# Nanobody replacements against flavoprotein WrbA

Target, bacterial flavoprotein WrbA: MKRLLIVYHTQSGHTGQLADAVKAGADTADGVTVRCLKAFDAGVDDLAQCDALLLGTPENFGYMSGALKDFFDRTYYPLEGQLTGLPFALFISAGNDGTNAVREIRRIATGYGWREVSEPHIARGDVQPADIEACHALGAAMAEGLAMGIF

Starting nanobody (both chains are numbered sequentially): EVQLQASGGGLVQAGGSLRLSCAASGRTYIIAITAWFRQAPGKEREFVTAIRWSDGSTSYTDSVKGRFTISRDNAKNTVYLEMNSLKPEDTAVYYCATSIFLLPGGWEDEDRYNYWGQGTQVTVSS

Structure prediction before any mutation:
């Protein structure tokens, strides 16, 4: 059984709304186990057992959240060299940008050897119905990709 | 799953027009990009054009710019290819294909497309 891991942090609730949509979309696929954890609750075992990864964070001060960075700090060296090719995608909440958070996460992902399989979704400002629809589609596409063996 | 049905091919005189349709069924809400590819006899399959479902952004290969227009009707889950000023070198089997991921680039790379329709023949006579 393939496992999709969703790891996210939320401060104001915006990223949490996106994560709920991502999980709802992913849950529509058969043959995939979906785990959705806040970054502080996710660890080495969760990451080691997943077959695909979705990461969510607000953009705080032009960077990813401290919680998501902490997840990377705790998981990188224990799993170094073991996650090459892991498919991943991103969902971001931001005020008016979000692109630097994406850039910084991509730098870390390169160190793990992960493979970005879709453009990130960036919700700017208050979460709109279109953001919910996009995140639902992203979760569904990731889970479908796992079920089909595209990754 | 997503299933695609390409239709609308036929025989036309050079300078004529055709409209191709690519109807999607199944889990259509996961489709991100639909593209048309074509394969002429004895040639490799080549990219023609693509459209992003979310915002209607398009890409065209140079040989069809100004003559072909791709469009979408999200309510009908259908993508159209309007082909005008057709030339004998446009003769090919035309295939529609979809990707379920938003791709930043490489829309012309057929390996990025997850679902493919059956081809529809377009023949342009002199």
């Amino acid at each position: 059984m393939k496992r999709l891991l969703i790891v996210y942090h939320t401060q104001s609730g915006h990223t949490g709304q996106l994560a709920d949509a991502v999980k709802a979309g992913a849950d529509t696929a058969d043959g995939v186990t979906v785990r959705c954890l806040k970054a502080f609750d996710a660890g080495v075992d969760d990451l080691a057992q997943c077959d695909a990864l979705l990461l969510g964070t607000p953009e705080n001060f032009g960077y990813m959240s401290g919680a998501l960075k902490d997840f990377f700090d705790r998981t990188y060296y224990p799993l170094e060299g073991q996650l090459t090719g892991l498919p991943f995608a991103l969902f971001i909440s931001a005020g008016n940008d979000g692109t630097n958070a994406v850039r910084e996460i991509r730098r870390i992902a390169t160190g793990y050897g992960w493979r970005e399989v879709s453009e990130p979704h960036i919700a700017r400002g208050d979460v709109q119905p279109a953001d919910i629809e996009a995140c639902h589609a992203l979760g569904a596409a990731m889970a479908e990709g796992l079920a089909m063996g595209i990754f | 799953e997503v299933q695609l049905q390409a239709s609308g091919g036929g025989l036309v005189q050079a300078g004529g027009s055709l409209r191709l349709s690519c109807a999607a069924s199944g889990r259509t809400y996961i489709i991100a990009i639909t593209a048309w590819f074509r394969q002429a006899p004895g040639k490799e399959r080549e990219f023609v054009t693509a459209i992003r479902w979310s915002d209607g952004s398009t890409s065209y290969t140079d040989s069809v710019k100004g003559r072909f227009t791709i469009s979408r009707d999200n309510a009908k889950n259908t993508v159209y290819l309007e082909m005008n000023s057709l030339k004998p070198e446009d003769t090919a089997v035309y295939y529609c294909a979809t990707s379920i991921f938003l791709l930043p680039g490489g829309w012309e790379d057929e390996d990025r497309y997850n679902y493919w329709g059956q081809g529809t023949q377009v023949t342009v006579s002199s």

All structures and binding outcomes here come from computation, and none was measured experimentally.

## S54R, F101L and R112K

This mutant was predicted to be neutral, so the starting nanobody remained the best design so far. In CDR3, F101 had rested against target V117, S118, A141, M142 and F151, a largely nonpolar patch where loops meet a helix. The smaller leucine kept all but M142, suggesting that an aromatic ring was optional. R54 in CDR2 only grazed target H121, and CDR3 position 112 made no steady contact with either side chain.

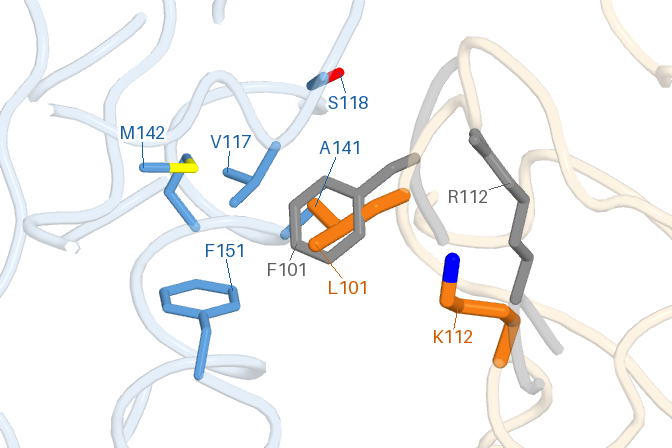
F101L and R112K with target V117, A141, M142 and F151; old side chains are gray, new ones orange and target residues blue. Throughout, dashed lines are the polar contacts of just the one model drawn; the discussion ignores those that don't recur across predictions.

## F101I, L102R, L103T and P104H

The calculation disfavored this rewrite of CDR3. The original L102 backbone had hydrogen-bonded to target S118 and E119, with P104 also lying against E119. The mutant could not be placed reliably, so its contacts were unknown. Changing consecutive residues, including a proline, may have reshaped the loop.

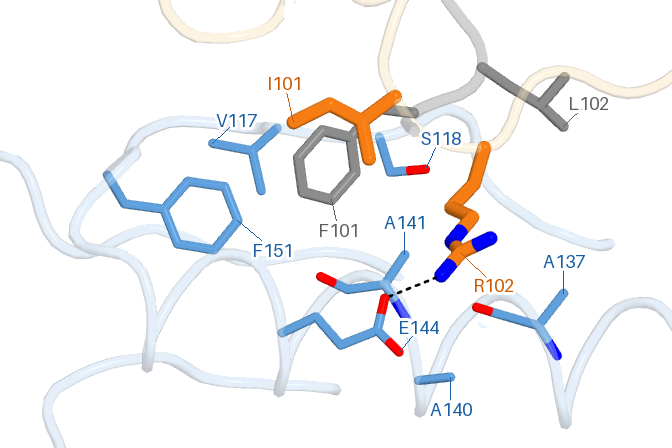
F101I and L102R near target V117, S118, A141 and F151.

## Y29E, P104T and N114D

These replacements were predicted to be tolerated, without a gain, and were not kept. In CDR1, Y29 had hydrogen-bonded to target T28 and leaned on H136, whereas glutamate merely brushed A137. In CDR3, T104 still met target E119 and D114 still met I150. The tyrosine's contacts therefore looked dispensable in this combination.

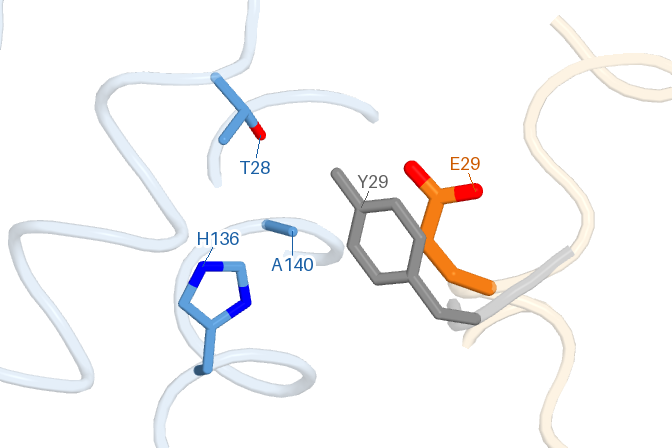
Y29E beside target T28, H136 and A140.

## Y29D, I100A and F101W

The combination was predicted to be damaging, and its placement was uncertain. CDR3 residue I100 had covered A141 and E144 on the target helix. Alanine would cover less of that surface, while tryptophan might crowd the patch that held F101. Aspartate also removed the Y29 ring, so no single cause could be identified.

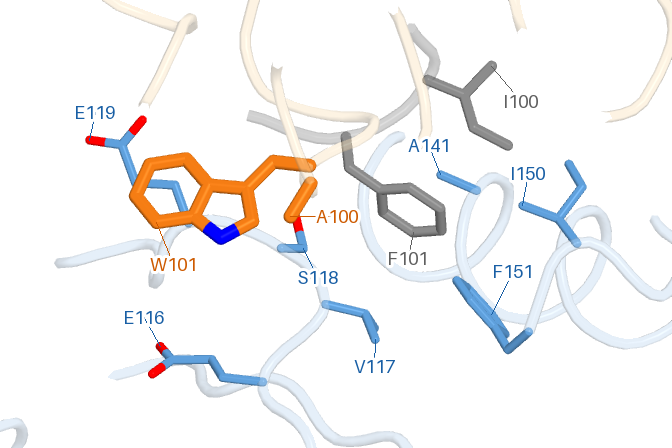
F101W and I100A near target V117, A141, I150 and F151.

## S54L, I100L and P104A

The calculation showed no clear preference, and the starting design stayed. L54 reached target E133 and A134, which serine had not, and A104 added a backbone hydrogen bond to target E119. L100 kept target E144 but lost A141. Gains and losses may have cancelled, with leucine a passable substitute for isoleucine.

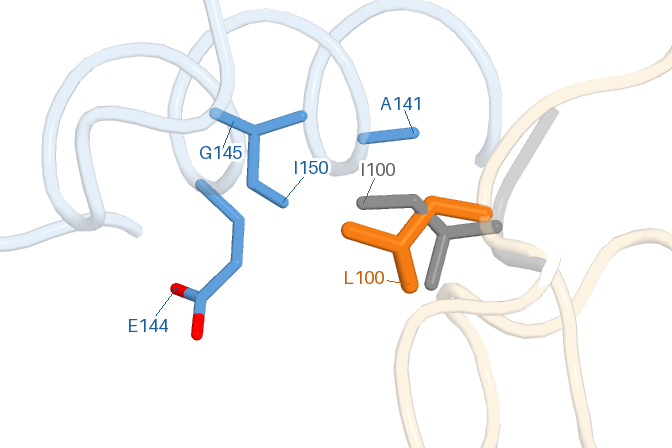
I100L beside target A141, E144, G145 and I150.

## F101T, L102I and Y115Q

This set was disfavored by the calculation and gave no dependable complex. Threonine offered a smaller, more polar group to the nonpolar patch. Glutamine removed the ring of Y115, a CDR3 residue that had hydrogen-bonded to target E144 and rested on M148. Either could have mattered, as could branching close to the hydrogen-bonding backbone at 102.

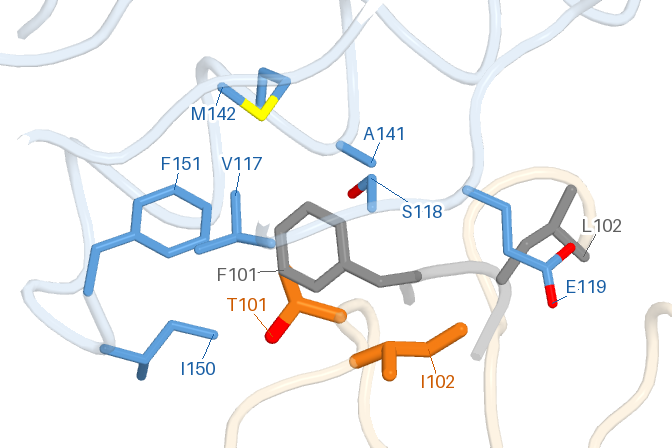
F101T and L102I near target V117, E119, M142 and F151.

## R27W, Y29N, I30H and I100W

These replacements were predicted to be damaging, with no trustworthy binding geometry. In CDR1, R27 had formed a salt bridge with target E144 and a hydrogen bond to T28, while I30 lay over A140 and E144. Tryptophan cannot supply that positive charge, and the larger rings at 30 and 100 may have fitted the helix poorly.

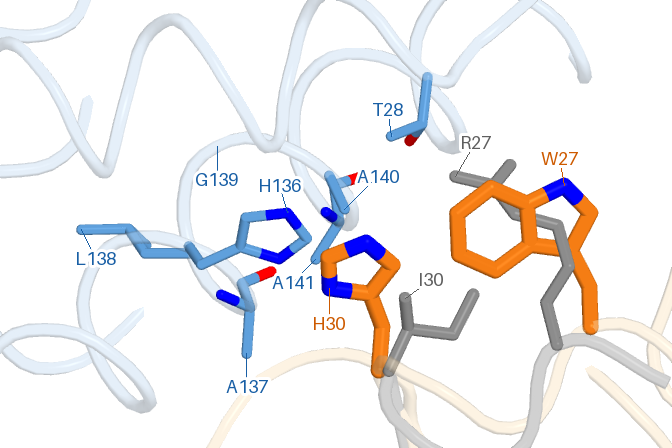
R27W and I30H, overlaid on the earlier design's pose, near target T28, A137 and A140.

## S54R, L103P and R112K

The calculation favored this mutant, which became the best design so far. R54 now lay against target A134, and P104 gained target V117 and S118. R27 sat closer against target E144 but lost its bond to T28, and I30 and I100 each lost some helix contact.

P103 itself hardly reached target E119, just like leucine. Since S54R and R112K had been neutral alongside F101L, proline stiffening CDR3 was a plausible explanation, though it was not tested alone.

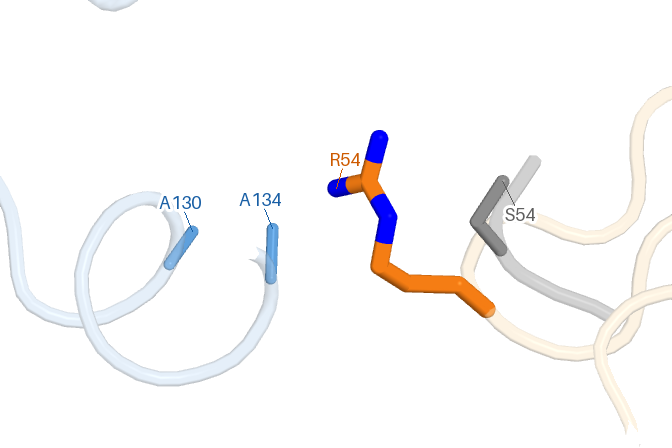
S54R beside target A130 and A134.

## I33L, R54N, F101L and P103L

This mutant was disfavored. N54 lost the arginine's contact with target A134, L101 lost M142, and with leucine back at 103, P104 no longer met target V117. CDR1 position 33 stayed out of contact. Because F101L had been tolerated earlier, undoing the gains around 54 and 103 seemed the likelier cause.

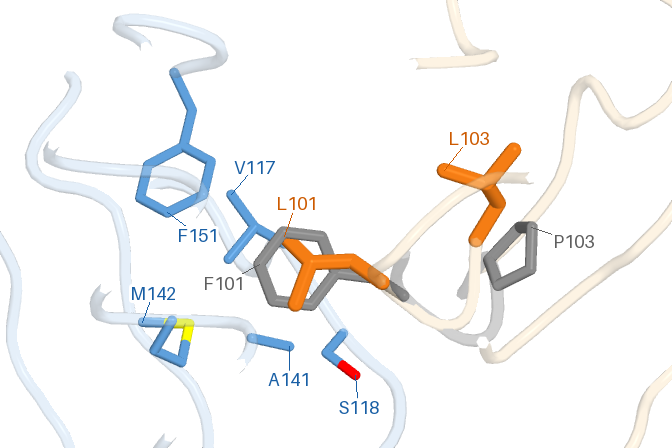
F101L and P103L with target V117, S118, M142 and F151.

## F101L, W107E and D109N

The prediction was essentially unchanged, so these replacements were not adopted. Here L101 reached everything phenylalanine had, including target M142, again suggesting that leucine suited the patch. CDR3 positions 107 and 109 made no steady contact before or after. Elsewhere, CDR2 residue R52 gained a salt bridge to target E119, while binder G105 lost a backbone hydrogen bond to it.

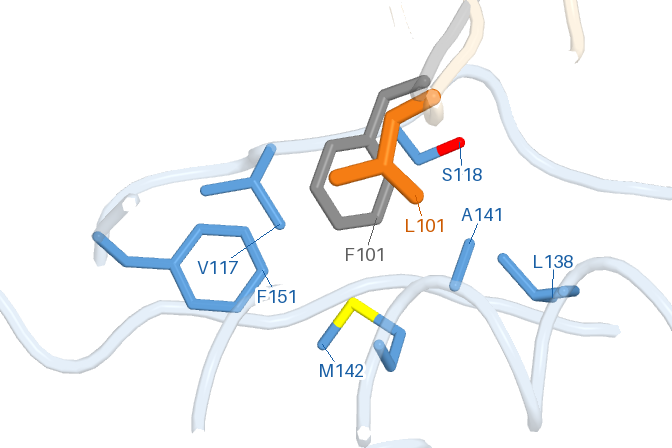
F101L among target V117, L138, A141, M142 and F151.

## I100F, F101Y and N114D

A large penalty was predicted for this mutant, whose position on the target was unresolved. N114D had appeared in a tolerated mutant, which pointed toward the aromatics. Phenylalanine may have been too bulky where I100 met target A141, and tyrosine would bring a hydroxyl into the nonpolar patch.

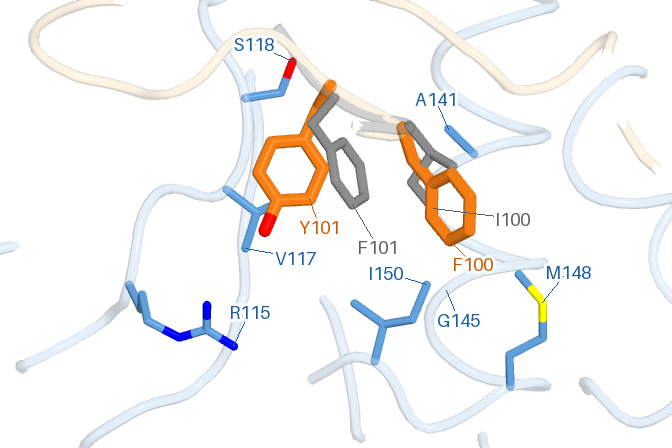
F101Y and I100F, overlaid on the earlier design's pose, near target V117, A141 and I150.

## R27I, Y29W, I30S and F101G

The calculation strongly disfavored these replacements and produced no reliable arrangement. Isoleucine could not keep the R27 salt bridge to target E144, and glycine left nothing to fill the F101 patch. Y29 and I30, then against target A140 and E144 respectively, also changed size. CDR1 and CDR3 had probably been weakened together.

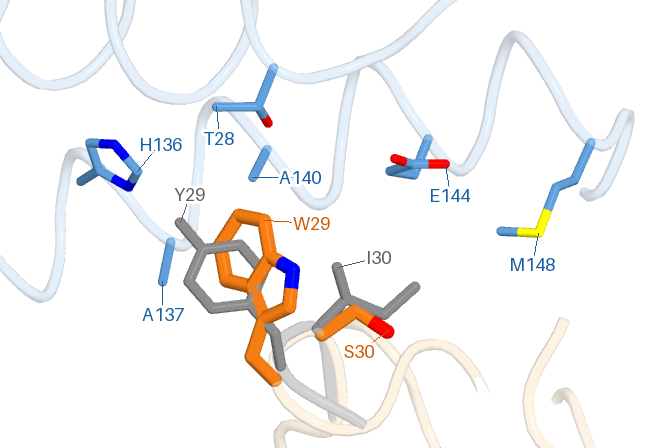
Y29W and I30S, overlaid on the earlier design's pose, near target T28, A140 and E144.

## I30L, F101L, L102Y and N114W

This mutant was predicted to be advantageous and became the best design so far. Where N114 had touched only target I150, tryptophan spread across G145, M148, I150 and F151, a surface suited to a broad nonpolar ring. Y102 kept the backbone pairing with target E119 and added a backbone bond to S118.

L30 traded target E144 for A140, L101 occupied the patch without M142, and R52 gained a salt bridge to target E119. No replacement could be credited individually.

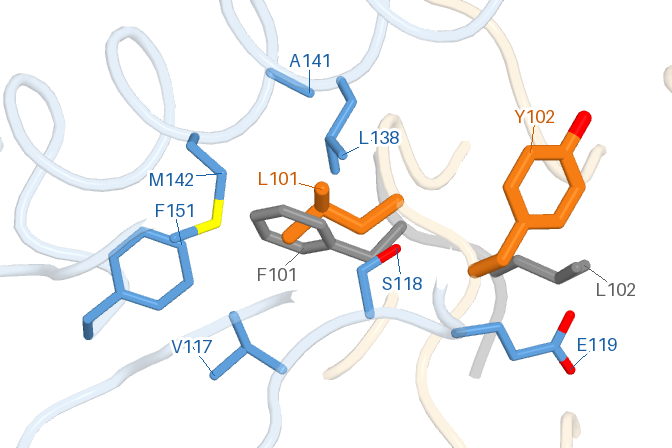
F101L and L102Y with target V117, S118, E119 and F151.

## R27Y, I100K and W114M

These replacements were predicted to be severely damaging, leaving the binding mode unclear. Tyrosine removed the charge that R27 had paired with target E144. Lysine at 100 might have reached that glutamate, but it also put a charge where isoleucine had covered target A141. Methionine offered less surface than W114.

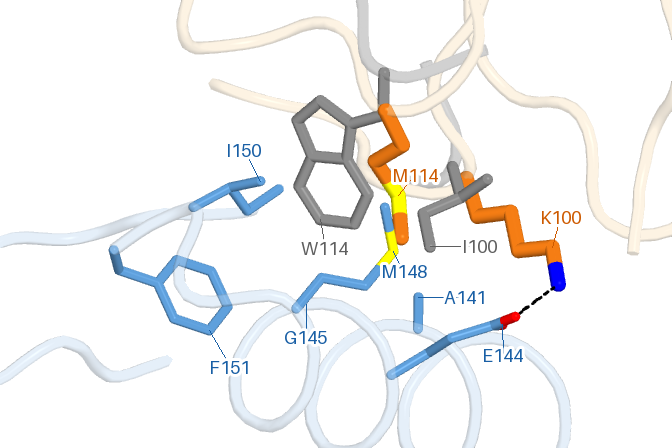
W114M and I100K near target A141, E144, M148 and I150.

## R27L, L30G, R52S and R54W

The calculation went heavily against this mutant, and no credible complex emerged. It removed the arginines behind the R27 salt bridge to target E144 and the R52 bridge to target E119. Glycine also gave up the side chain that met target A140, while R54 had only skimmed target E119 and P120. Lost charge pairing was a reasonable suspect.

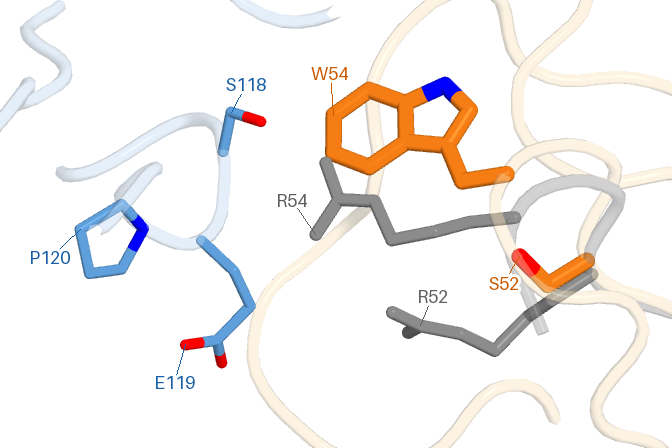
R54W and R52S, overlaid near target S118, E119 and P120.

## L30I, E108Q and W114N

The calculation favored this set, and it was carried forward. N114 fell back to target I150 alone, but I30 covered target E144 as well as A140. Y29 regained its hydrogen bond to target T28, L101 reached M142, and the backbone of framework residue E1 bonded to target E144.

The broad tryptophan contact was evidently not required. CDR3 position 108 made no steady contact either way, although removing its charge might have helped near the target's glutamates.

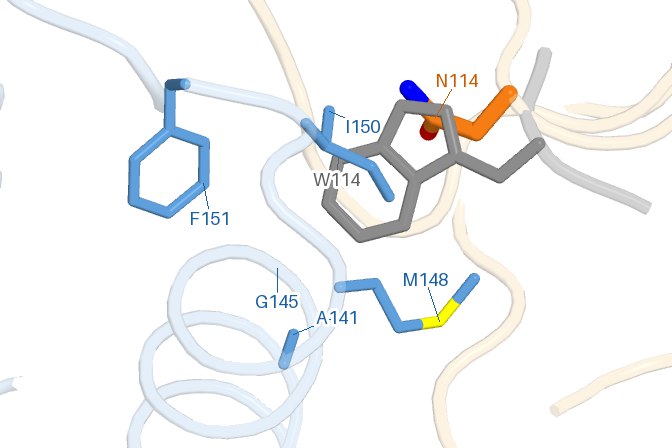
W114N beside target G145, M148, I150 and F151.

## S99A, Y102L and W107E

These CDR3 replacements were predicted to be advantageous and gave a new best design so far. L102 retained only the backbone pairing with target E119, and positions 99 and 107 stayed out of contact. Nearby, P103 gained target V117 and P104 gained E119, while R54 exchanged a salt bridge with E119 for contact with target A134. The direct contacts did not explain the gain, so a subtle change in loop shape may have contributed.

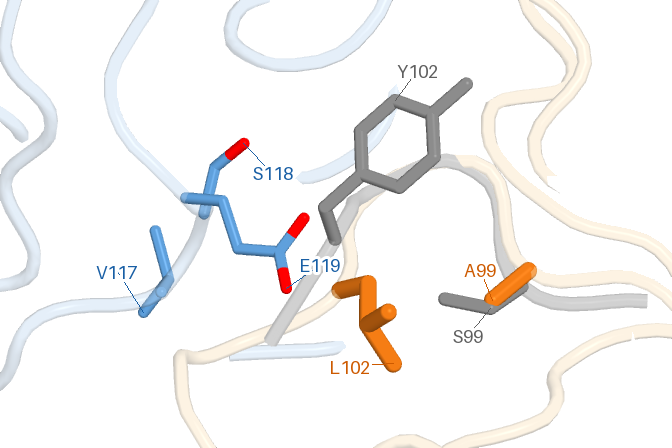
Y102L and S99A with target V117, S118 and E119.

## I30L, L101F, N114Y and Y115A

This mutant was strongly disfavored and could not be positioned with confidence. L30, F101 and an aromatic at 114 had each appeared in favored designs, which cast suspicion on Y115A or the combination. Y115 by then only grazed target M148, so its ring may have mattered more for supporting CDR3.

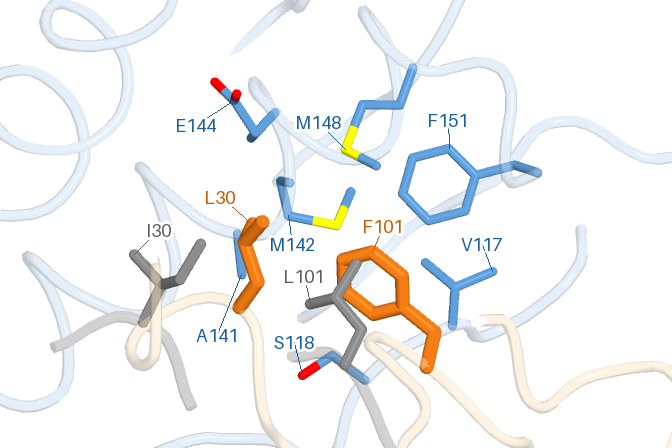
L101F and I30L near target V117, A141, M142 and E144.

## The resulting design

The best design overall came from the S99A, Y102L and W107E mutant. It differed from the start by S54R, S99A, F101L, L103P, W107E, E108Q and R112K, and was predicted to bind far better, with a confidently modelled interface.

Final nanobody: EVQLQASGGGLVQAGGSLRLSCAASGRTYIIAITAWFRQAPGKEREFVTAIRWRDGSTSYTDSVKGRFTISRDNAKNTVYLEMNSLKPEDTAVYYCATAILLPPGGEQDEDKYNYWGQGTQVTVSS

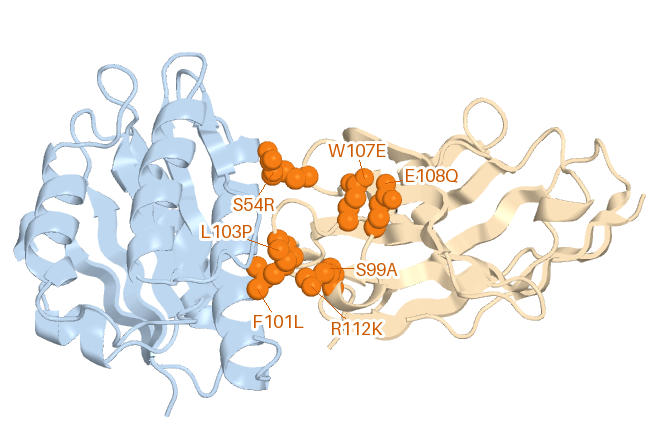
The whole final complex, with the target pale blue, the binder pale orange and side chains that differ from the start as orange spheres.

## What WrbA wants from a binder

The predictions favored leucine or phenylalanine at binder position 101, against target V117, S118, A141, M142 and F151. Beside it, they favored medium aliphatic side chains at 30 and 100, preferably isoleucine, over the helix around target A140 and A141.

They also favored arginines facing the target's glutamates, R27 at E144 and R52 at E119. Every mutant lacking R27 was disfavored, though each carried other replacements. The backbone at 102 paired with target E119 whether the side chain was leucine or tyrosine. P103 and R54 belonged to every improved design, and a small asparagine sufficed at 114.

The calculations argued against combinations that removed those arginines or Y115, put tiny, charged or aromatic residues at 100, or placed glycine, β-branched residues, tyrosine or tryptophan at 101. Because replacements always came in groups, these preferences remain inferences.